Interviewer: The target is the flagellar secretion chaperone FliS from Erwiniaceae: MYSNDHLDGYDYLSADLERQVATATPHQLVLIMFSGLMDELVRAKSHIHAKRYEQKAHSINRCIDLLNALSSALNVEQGGELARSLASLYDYAVRCLYEASHQLSVDKITEVESLLTEIEAGWREMAV

The starting minibinder is: MSEERRKLVEEIVEKYGLDKERVTKGLSEMTDEEFQQFKKNYERVEKKPDSPRRNILIMALFQGALSYAELKENKYEFARAL

This is the structural model for those sequences.
Amino acid sequence: MYSNDHLDGYDYLSADLERQVATATPHQLVLIMFSGLMDELVRAKSHIHAKRYEQKAHSINRCIDLLNALSSALNVEQGGELARSLASLYDYAVRCLYEASHQLSVDKITEVESLLTEIEAGWREMAV
Amino acid sequence: MSEERRKLVEEIVEKYGLDKERVTKGLSEMTDEEFQQFKKNYERVEKKPDSPRRNILIMALFQGALSYAELKENKYEFARAL
């Protein structure tokens, strides 16, 4: 069962999310992961603005966990140039998030959002 | 696995150098509806001119095929970070 650190009132979203995961096809699961990733990026920016640095670190770590999960399905050693390019995009995003967390930089988080929005749009187009 | 799926696996593996075992497993485990959608998407993307956007679409499509079985079997492990 999925378990996560919770904000007040967030428990019902976690239970609904568990139901969504349980019924998701593989393509839907990836979309749910992107949705969670984008939500956590927004939260991390909010936490920086509010100087909630422990919660910011948590949100950034969850983003990184989601990016690593998305990347882990690729076989870069035998996947060719295309697979390496996508893995490089995910790795770049992870590095940018480490820097953003160190620098408390909303701008670097926004840069990651822009990149991931393009990837998500491509995935949404291919998954329909 | 149907002959249609086998032919597509061979084309994709040869053209893009993907892992044959993973692509085969992914495409074989798709429902007929999922497979026809995958094939339609692949044919559509193949017609697009080379561009960074086309590369993103191809990667999304092939990440789906390469990881389909693992996502299906291990969905909660992948979702743990949610």
């Amino acid at each position: 069962m999925y378990s996560n650190d919770h904000l007040d009132g967030y428990d019902y979203l976690s239970a609904d999310l568990e139901r969504q995961v349980a019924t998701a096809t593989p393509h839907q699961l990836v979309l749910i992961m992107f949705s969670g990733l984008m939500d956590e990026l927004v939260r991390a920016k909010s936490h920086i603005h509010a100087k909630r640095y422990e919660q910011k670190a948590h949100s950034i770590n969850r983003c990184i966990d989601l990016l690593n999960a998305l990347s882990s399905a690729l076989n870069v050693e035998q996947g060719g140039e295309l697979a390496r390019s996508l893995a490089s995009l995910y790795d770049y995003a992870v590095r940018c998030l480490y820097e953003a967390s160190h620098q408390l930089s909303v701008d670097k988080i926004t840069e990651v959002e822009s990149l991931l929005t393009e990837i998500e749009a491509g995935w949404r187009e291919m998954a329909v | 696995m149907s002959e249609e799926r086998r032919k597509l696996v061979e084309e994709i593996v040869e053209k893009y150098g993907l892992d044959k075992e993973r692509v085969t497993k992914g495409l074989s485990e798709m429902t007929d509806e999922e497979f026809q959608q995958f094939k339609k998407n692949y044919e559509r993307v193949e017609k697009k001119p080379d561009s960074p956007r086309r590369n993103i679409l191809i990667m999304a499509l092939f990440q789906g095929a390469l990881s389909y079985a693992e996502l299906k079997e291990n969905k909660y492990e992948f979702a743990r970070a949610l």

Designer: All structures and effects here are model predictions, untested by experiment.

Interviewer: What happens with leucine in place of the binder's Asn41, serine in place of Ala79 and phenylalanine in place of Arg80?

Designer: The modelled interaction gets much weaker. Originally, Asn41 hydrogen-bonds to the backbone of target Met126, Ala79 rests against target Val21, and Arg80 has no steady partner. This candidate cannot be placed reliably, and no single substitution can be blamed. The start remains the template, the design we build on.

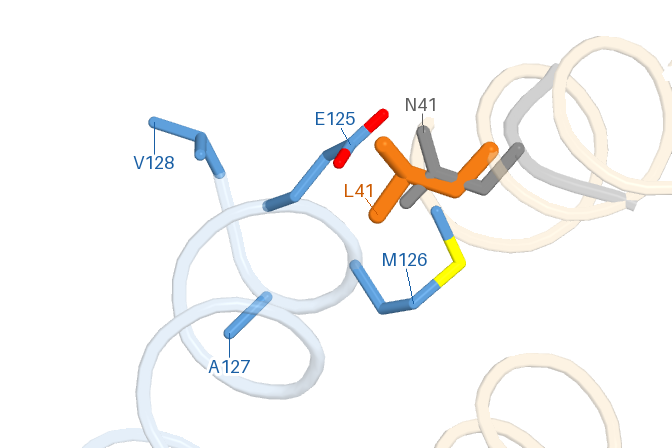
Leucine (orange) in place of Asn41 (gray), overlaid on the earlier pose beside target Glu125 to Val128 (blue). Here and below, any dashes link polar atoms that lie close in one sampled model; the discussion ignores those that don't recur across predictions.

Interviewer: And valine in place of Ala60?

Designer: That is expected to enhance affinity greatly, and it becomes the template. Both side chains lie against target Trp123, so valine's two extra methyl groups probably fill that hydrophobic space better.

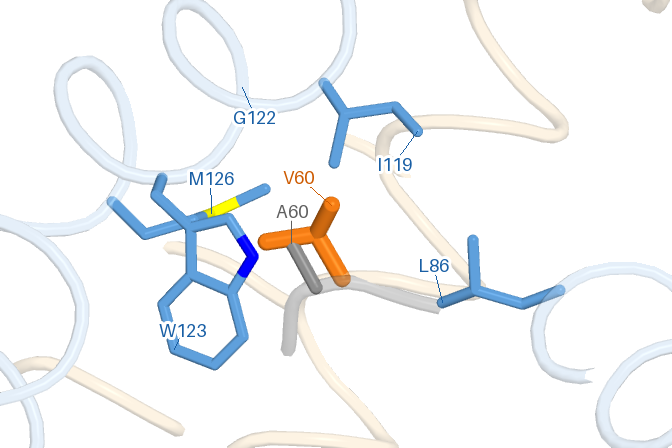
Valine in place of Ala60, with target Leu86, Ile119, Gly122, Trp123 and Met126.

Interviewer: What about leucine in place of Ala81?

Designer: Predicted affinity is essentially unchanged, so alanine stays. Either residue touches target Asp65 and Leu66. Leucine's backbone adds a hydrogen bond to target Arg62, without evident benefit.

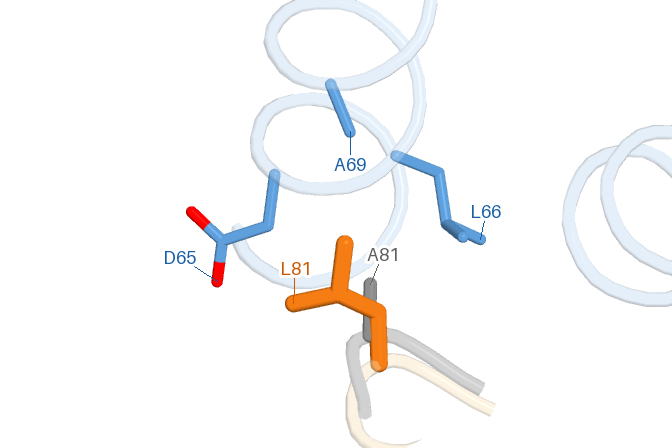
Leucine in place of Ala81, near target Asp65, Leu66 and Ala69.

Interviewer: Suppose we combine valine in place of Ile56, phenylalanine in place of Gly64 and tryptophan in place of Lys75?

Designer: The modelled interaction gets far weaker, and the template stands. There, Ile56 meets target Glu118, Gly64 grazes target Trp123, and Lys75 hydrogen-bonds to the target backbone at Val21, Ala22 and Ala24. The new rings may be too bulky, but the candidate's pose is too uncertain to tell.

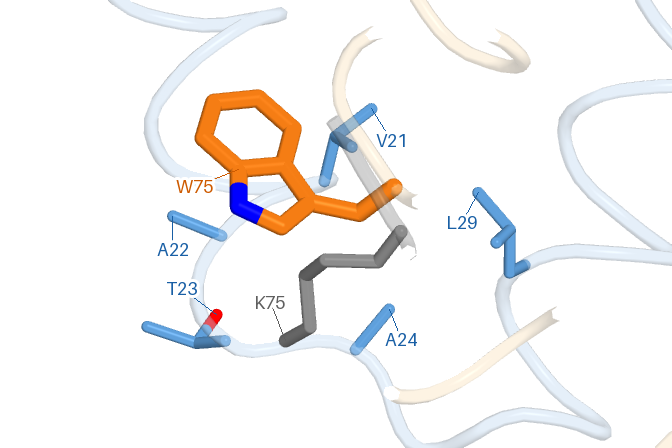
Tryptophan in place of Lys75, with target Val21 to Ala24 and Leu29.

Interviewer: How does leucine in place of Lys75 fare?

Designer: It is expected to reduce affinity, so lysine stays. Leucine contacts target Val21, Leu29, Met33 and Leu66, but lysine's hydrogen bonds vanish and the binder shifts. Hydrophobic packing apparently cannot replace an amino group that engages backbone carbonyls.

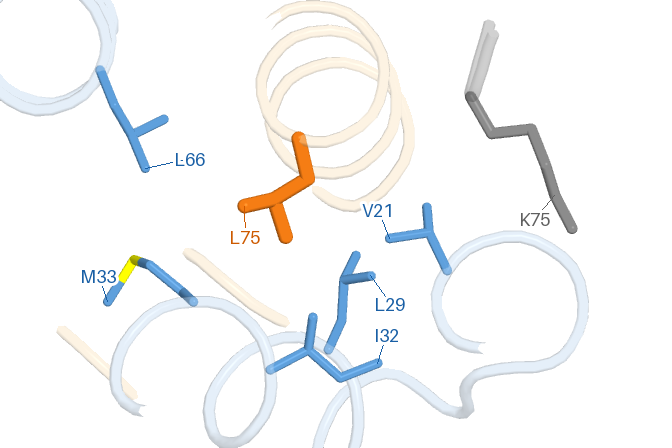
Leucine in place of Lys75, with the old binder overlaid, near target Val21, Leu29, Met33 and Leu66.

Interviewer: What of tyrosine in place of Met59, tryptophan in place of Gln63 and valine in place of Gly64?

Designer: Together they make the modelled interaction much weaker, and none is kept. Tyrosine retains methionine's contacts, and valine leans on target Trp123. Tryptophan reaches more hydrophobic residues but loses glutamine's hydrogen bond to target Tyr90. That loss or crowding could be responsible, though the substitutions aren't separated.

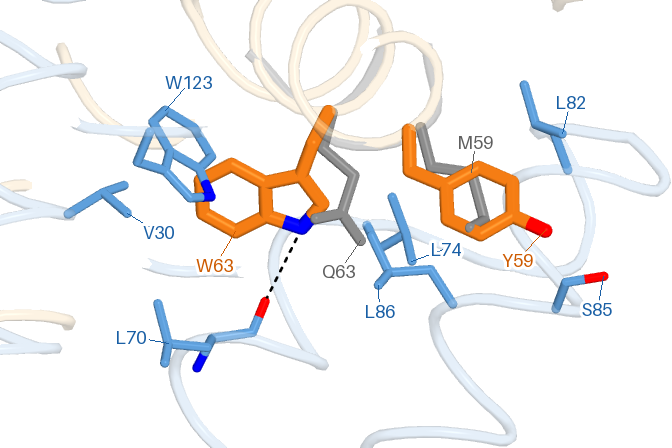
Tryptophan in place of Gln63 and tyrosine in place of Met59, with target Leu70, Leu74, Leu82, Leu86 and Trp123.

Interviewer: And glutamate in place of Tyr16?

Designer: A large reduction in affinity is expected, so tyrosine remains. Its ring sits against target Leu82, whereas glutamate finds no lasting contact. A negative charge may be poorly suited to that hydrophobic neighbourhood.

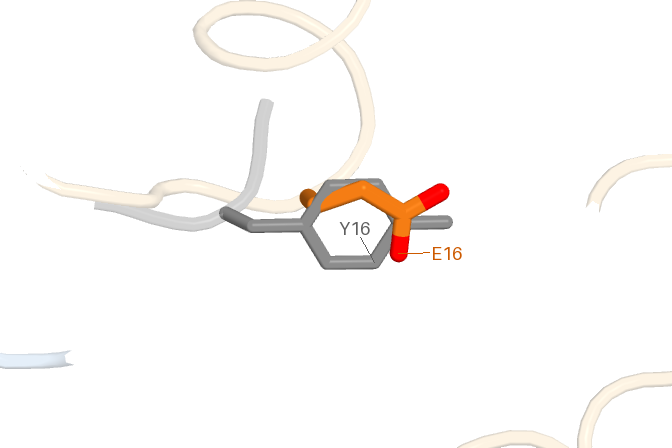
Glutamate in place of Tyr16, with the old binder overlaid on the new pose.

Interviewer: How about threonine in place of Leu18, lysine in place of Arg53 and phenylalanine in place of Met59?

Designer: This candidate's modelled interaction is far weaker, and it is set aside. Threonine picks up target Leu82, but lysine loses arginine's salt bridge to target Glu125 and its hydrogen bond to the backbone of target Glu118. Phenylalanine trades target Leu82 and Ser85 for Leu89. Any of the three might contribute.

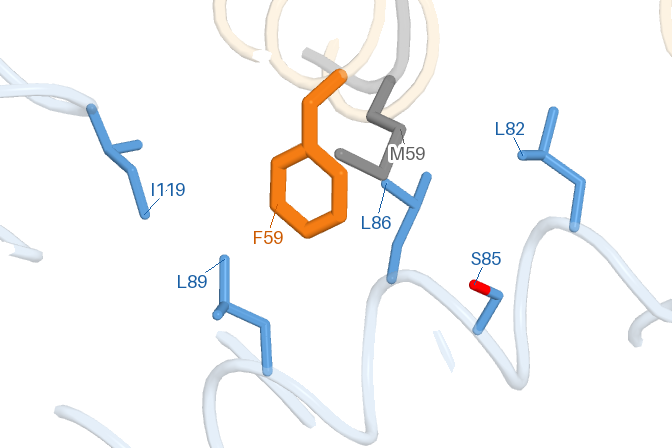
Phenylalanine in place of Met59, with target Leu82, Ser85, Leu86 and Leu89.

Interviewer: What does valine in place of Ile56 do alone?

Designer: Predicted affinity holds about level, and isoleucine stays. Valine still reaches target Glu118. This suggests that the earlier candidate containing it suffered from its substitutions at binder position 64, 75 or both.

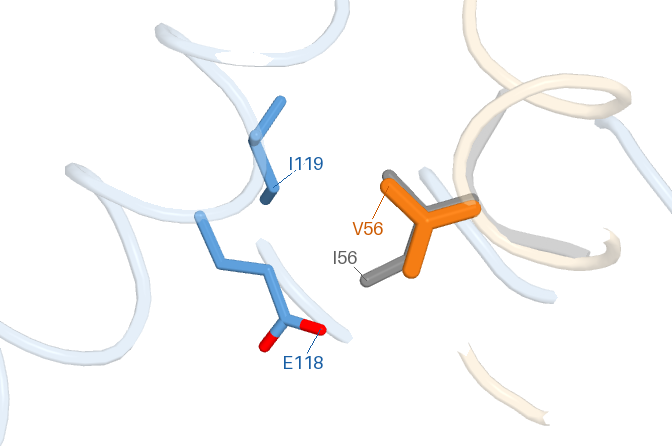
Valine in place of Ile56, beside target Glu118 and Ile119.

Interviewer: And methionine in place of Arg22, on the second helix?

Designer: The modelled interaction gets weaker, so arginine is retained. Methionine settles against target Asn75, which arginine only brushes, so the contacts don't explain the decline.

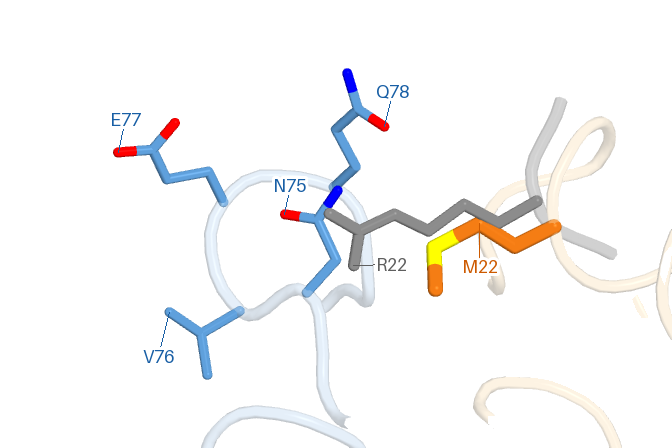
Methionine in place of Arg22, near target Asn75 to Gln78.

Interviewer: What follows from histidine in place of Tyr16, methionine in place of Lys48 and proline in place of Glu70?

Designer: Expected affinity hardly moves, and the template is unchanged. Methionine gives up a faint contact with target Glu125, and proline just reaches target Ala73. Histidine loses target Leu82, as glutamate did. Unless the other substitutions compensate, glutamate's penalty therefore probably owes more to charge than to lost packing.

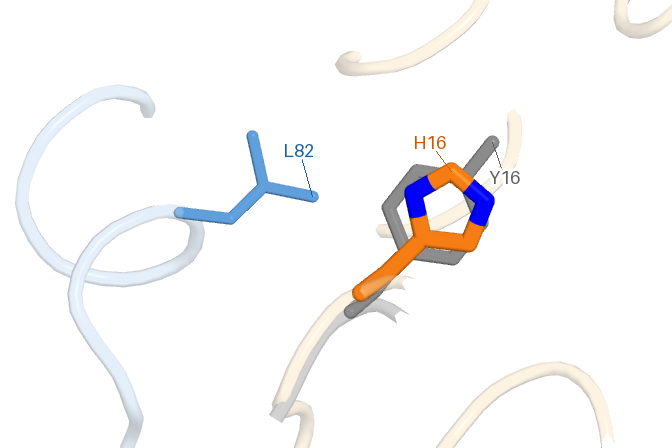
Histidine in place of Tyr16, with target Leu82.

Interviewer: What about valine in place of Ile58?

Designer: The modelled interaction stays much the same, so valine isn't adopted. It makes firmer contact with target Leu82 than isoleucine does, for no apparent gain.

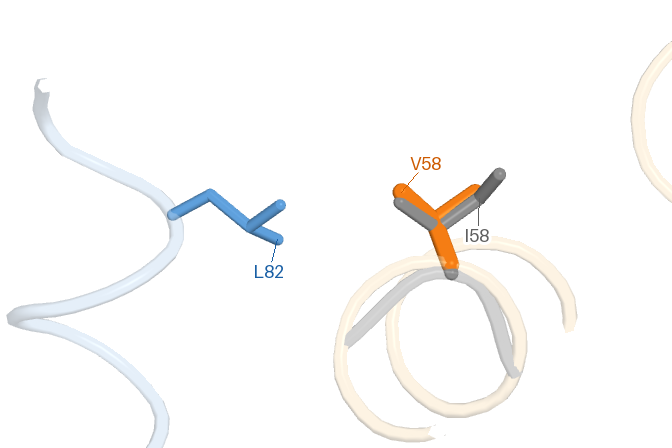
Valine in place of Ile58, beside target Leu82.

Interviewer: And tyrosine in place of Leu18, in a binder loop?

Designer: It is expected to reduce affinity sharply, and leucine stays. Leucine skims the target loop from Gln78 to Gly80, while tyrosine presses against target Gly79, Gly80 and Ala83. Binder Asn41 also loses its hydrogen bond to target Met126, so the ring may disturb how the binder sits.

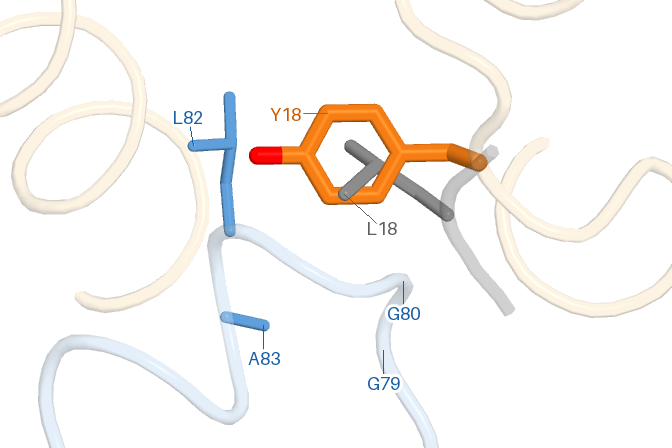
Tyrosine in place of Leu18, with the old binder overlaid, near target Gly79, Gly80, Leu82 and Ala83.

Interviewer: How do tyrosine in place of Asn41, asparagine in place of Leu57 and alanine in place of Phe62 fare?

Designer: The modelled interaction gets stronger, and all three enter the template. Tyrosine gives up the hydrogen bond to target Met126 but spreads across target Gly122, Glu125 and Met126. Asparagine largely withdraws from leucine's contacts there, perhaps making room for the ring. Alanine touches target Leu82, where phenylalanine had no steady contact. The gain comes despite a lost salt bridge between binder Arg44 and target Glu125, and can only be credited to the set.

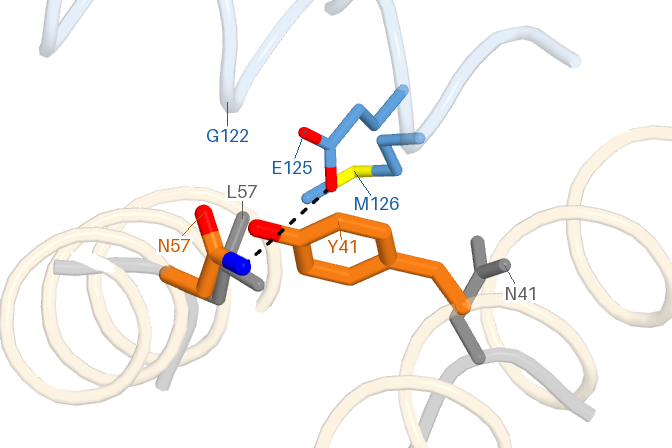
Tyrosine in place of Asn41 and asparagine in place of Leu57, with target Gly122, Glu125 and Met126.

Interviewer: What about leucine in place of Ile58?

Designer: It is expected to enhance affinity and is carried forward. Both isomers contact target Leu82, but leucine's branching may suit that spot, or the helix, better. Binder Tyr41 also gains a hydrogen bond to the backbone of target Gly122, while binder Arg22 loses its bonds to the target backbone.

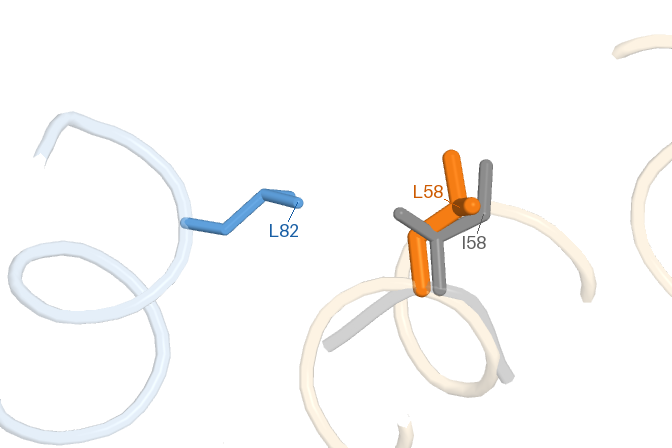
Leucine in place of Ile58, beside target Leu82.

Interviewer: And leucine in place of Ala81 on this template?

Designer: It makes no appreciable difference to predicted affinity, so alanine remains. Both again meet target Asp65 and Leu66, suggesting that extra bulk adds little here.

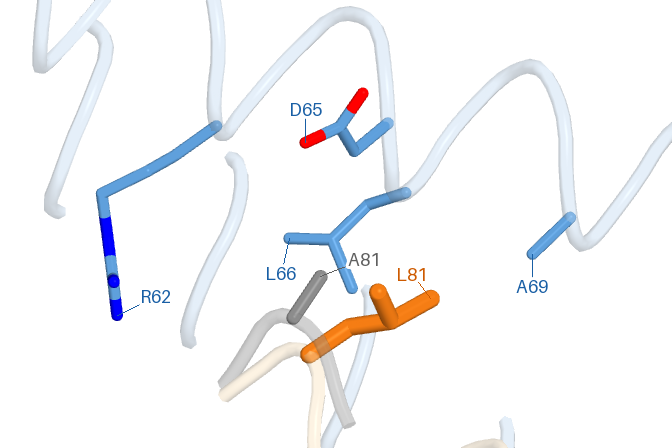
Leucine in place of Ala81, with target Arg62, Asp65, Leu66 and Ala69.

Interviewer: Which design comes out best overall?

Designer: The one carrying Tyr41, Asn57, Leu58, Val60 and Ala62, whose modelled interaction is far stronger than the start's: MSEERRKLVEEIVEKYGLDKERVTKGLSEMTDEEFQQFKKYYERVEKKPDSPRRNINLMVLAQGALSYAELKENKYEFARAL

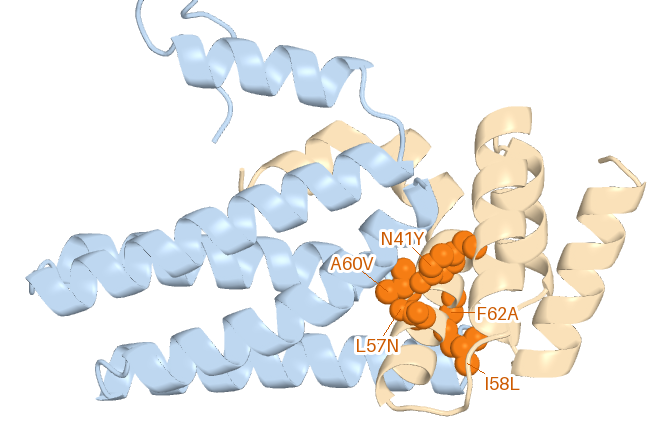
The final complex, with the target pale blue, the binder pale orange and the substituted side chains as orange spheres.

Interviewer: So what does this target want from a binder?

Designer: The predictions favor moderately sized hydrophobic side chains on the binder's fourth helix: valine at 60 against target Trp123, and leucine at 58 against target Leu82. They also favor lysine at 75 for bonding to the target backbone, and arginine at 22. Tyrosine at 41, covering target Gly122, Glu125 and Met126, is supported only together with Asn57 and Ala62. Binder Arg53, Met59 and Gln63 look worth keeping, though that evidence comes from combined substitutions.

The predictions argue against glutamate at binder position 16, tyrosine at 18 and, less certainly, bulk at 64. They also caution against trading the hydrogen bonds at 75, and possibly 63, for broader hydrophobic contact.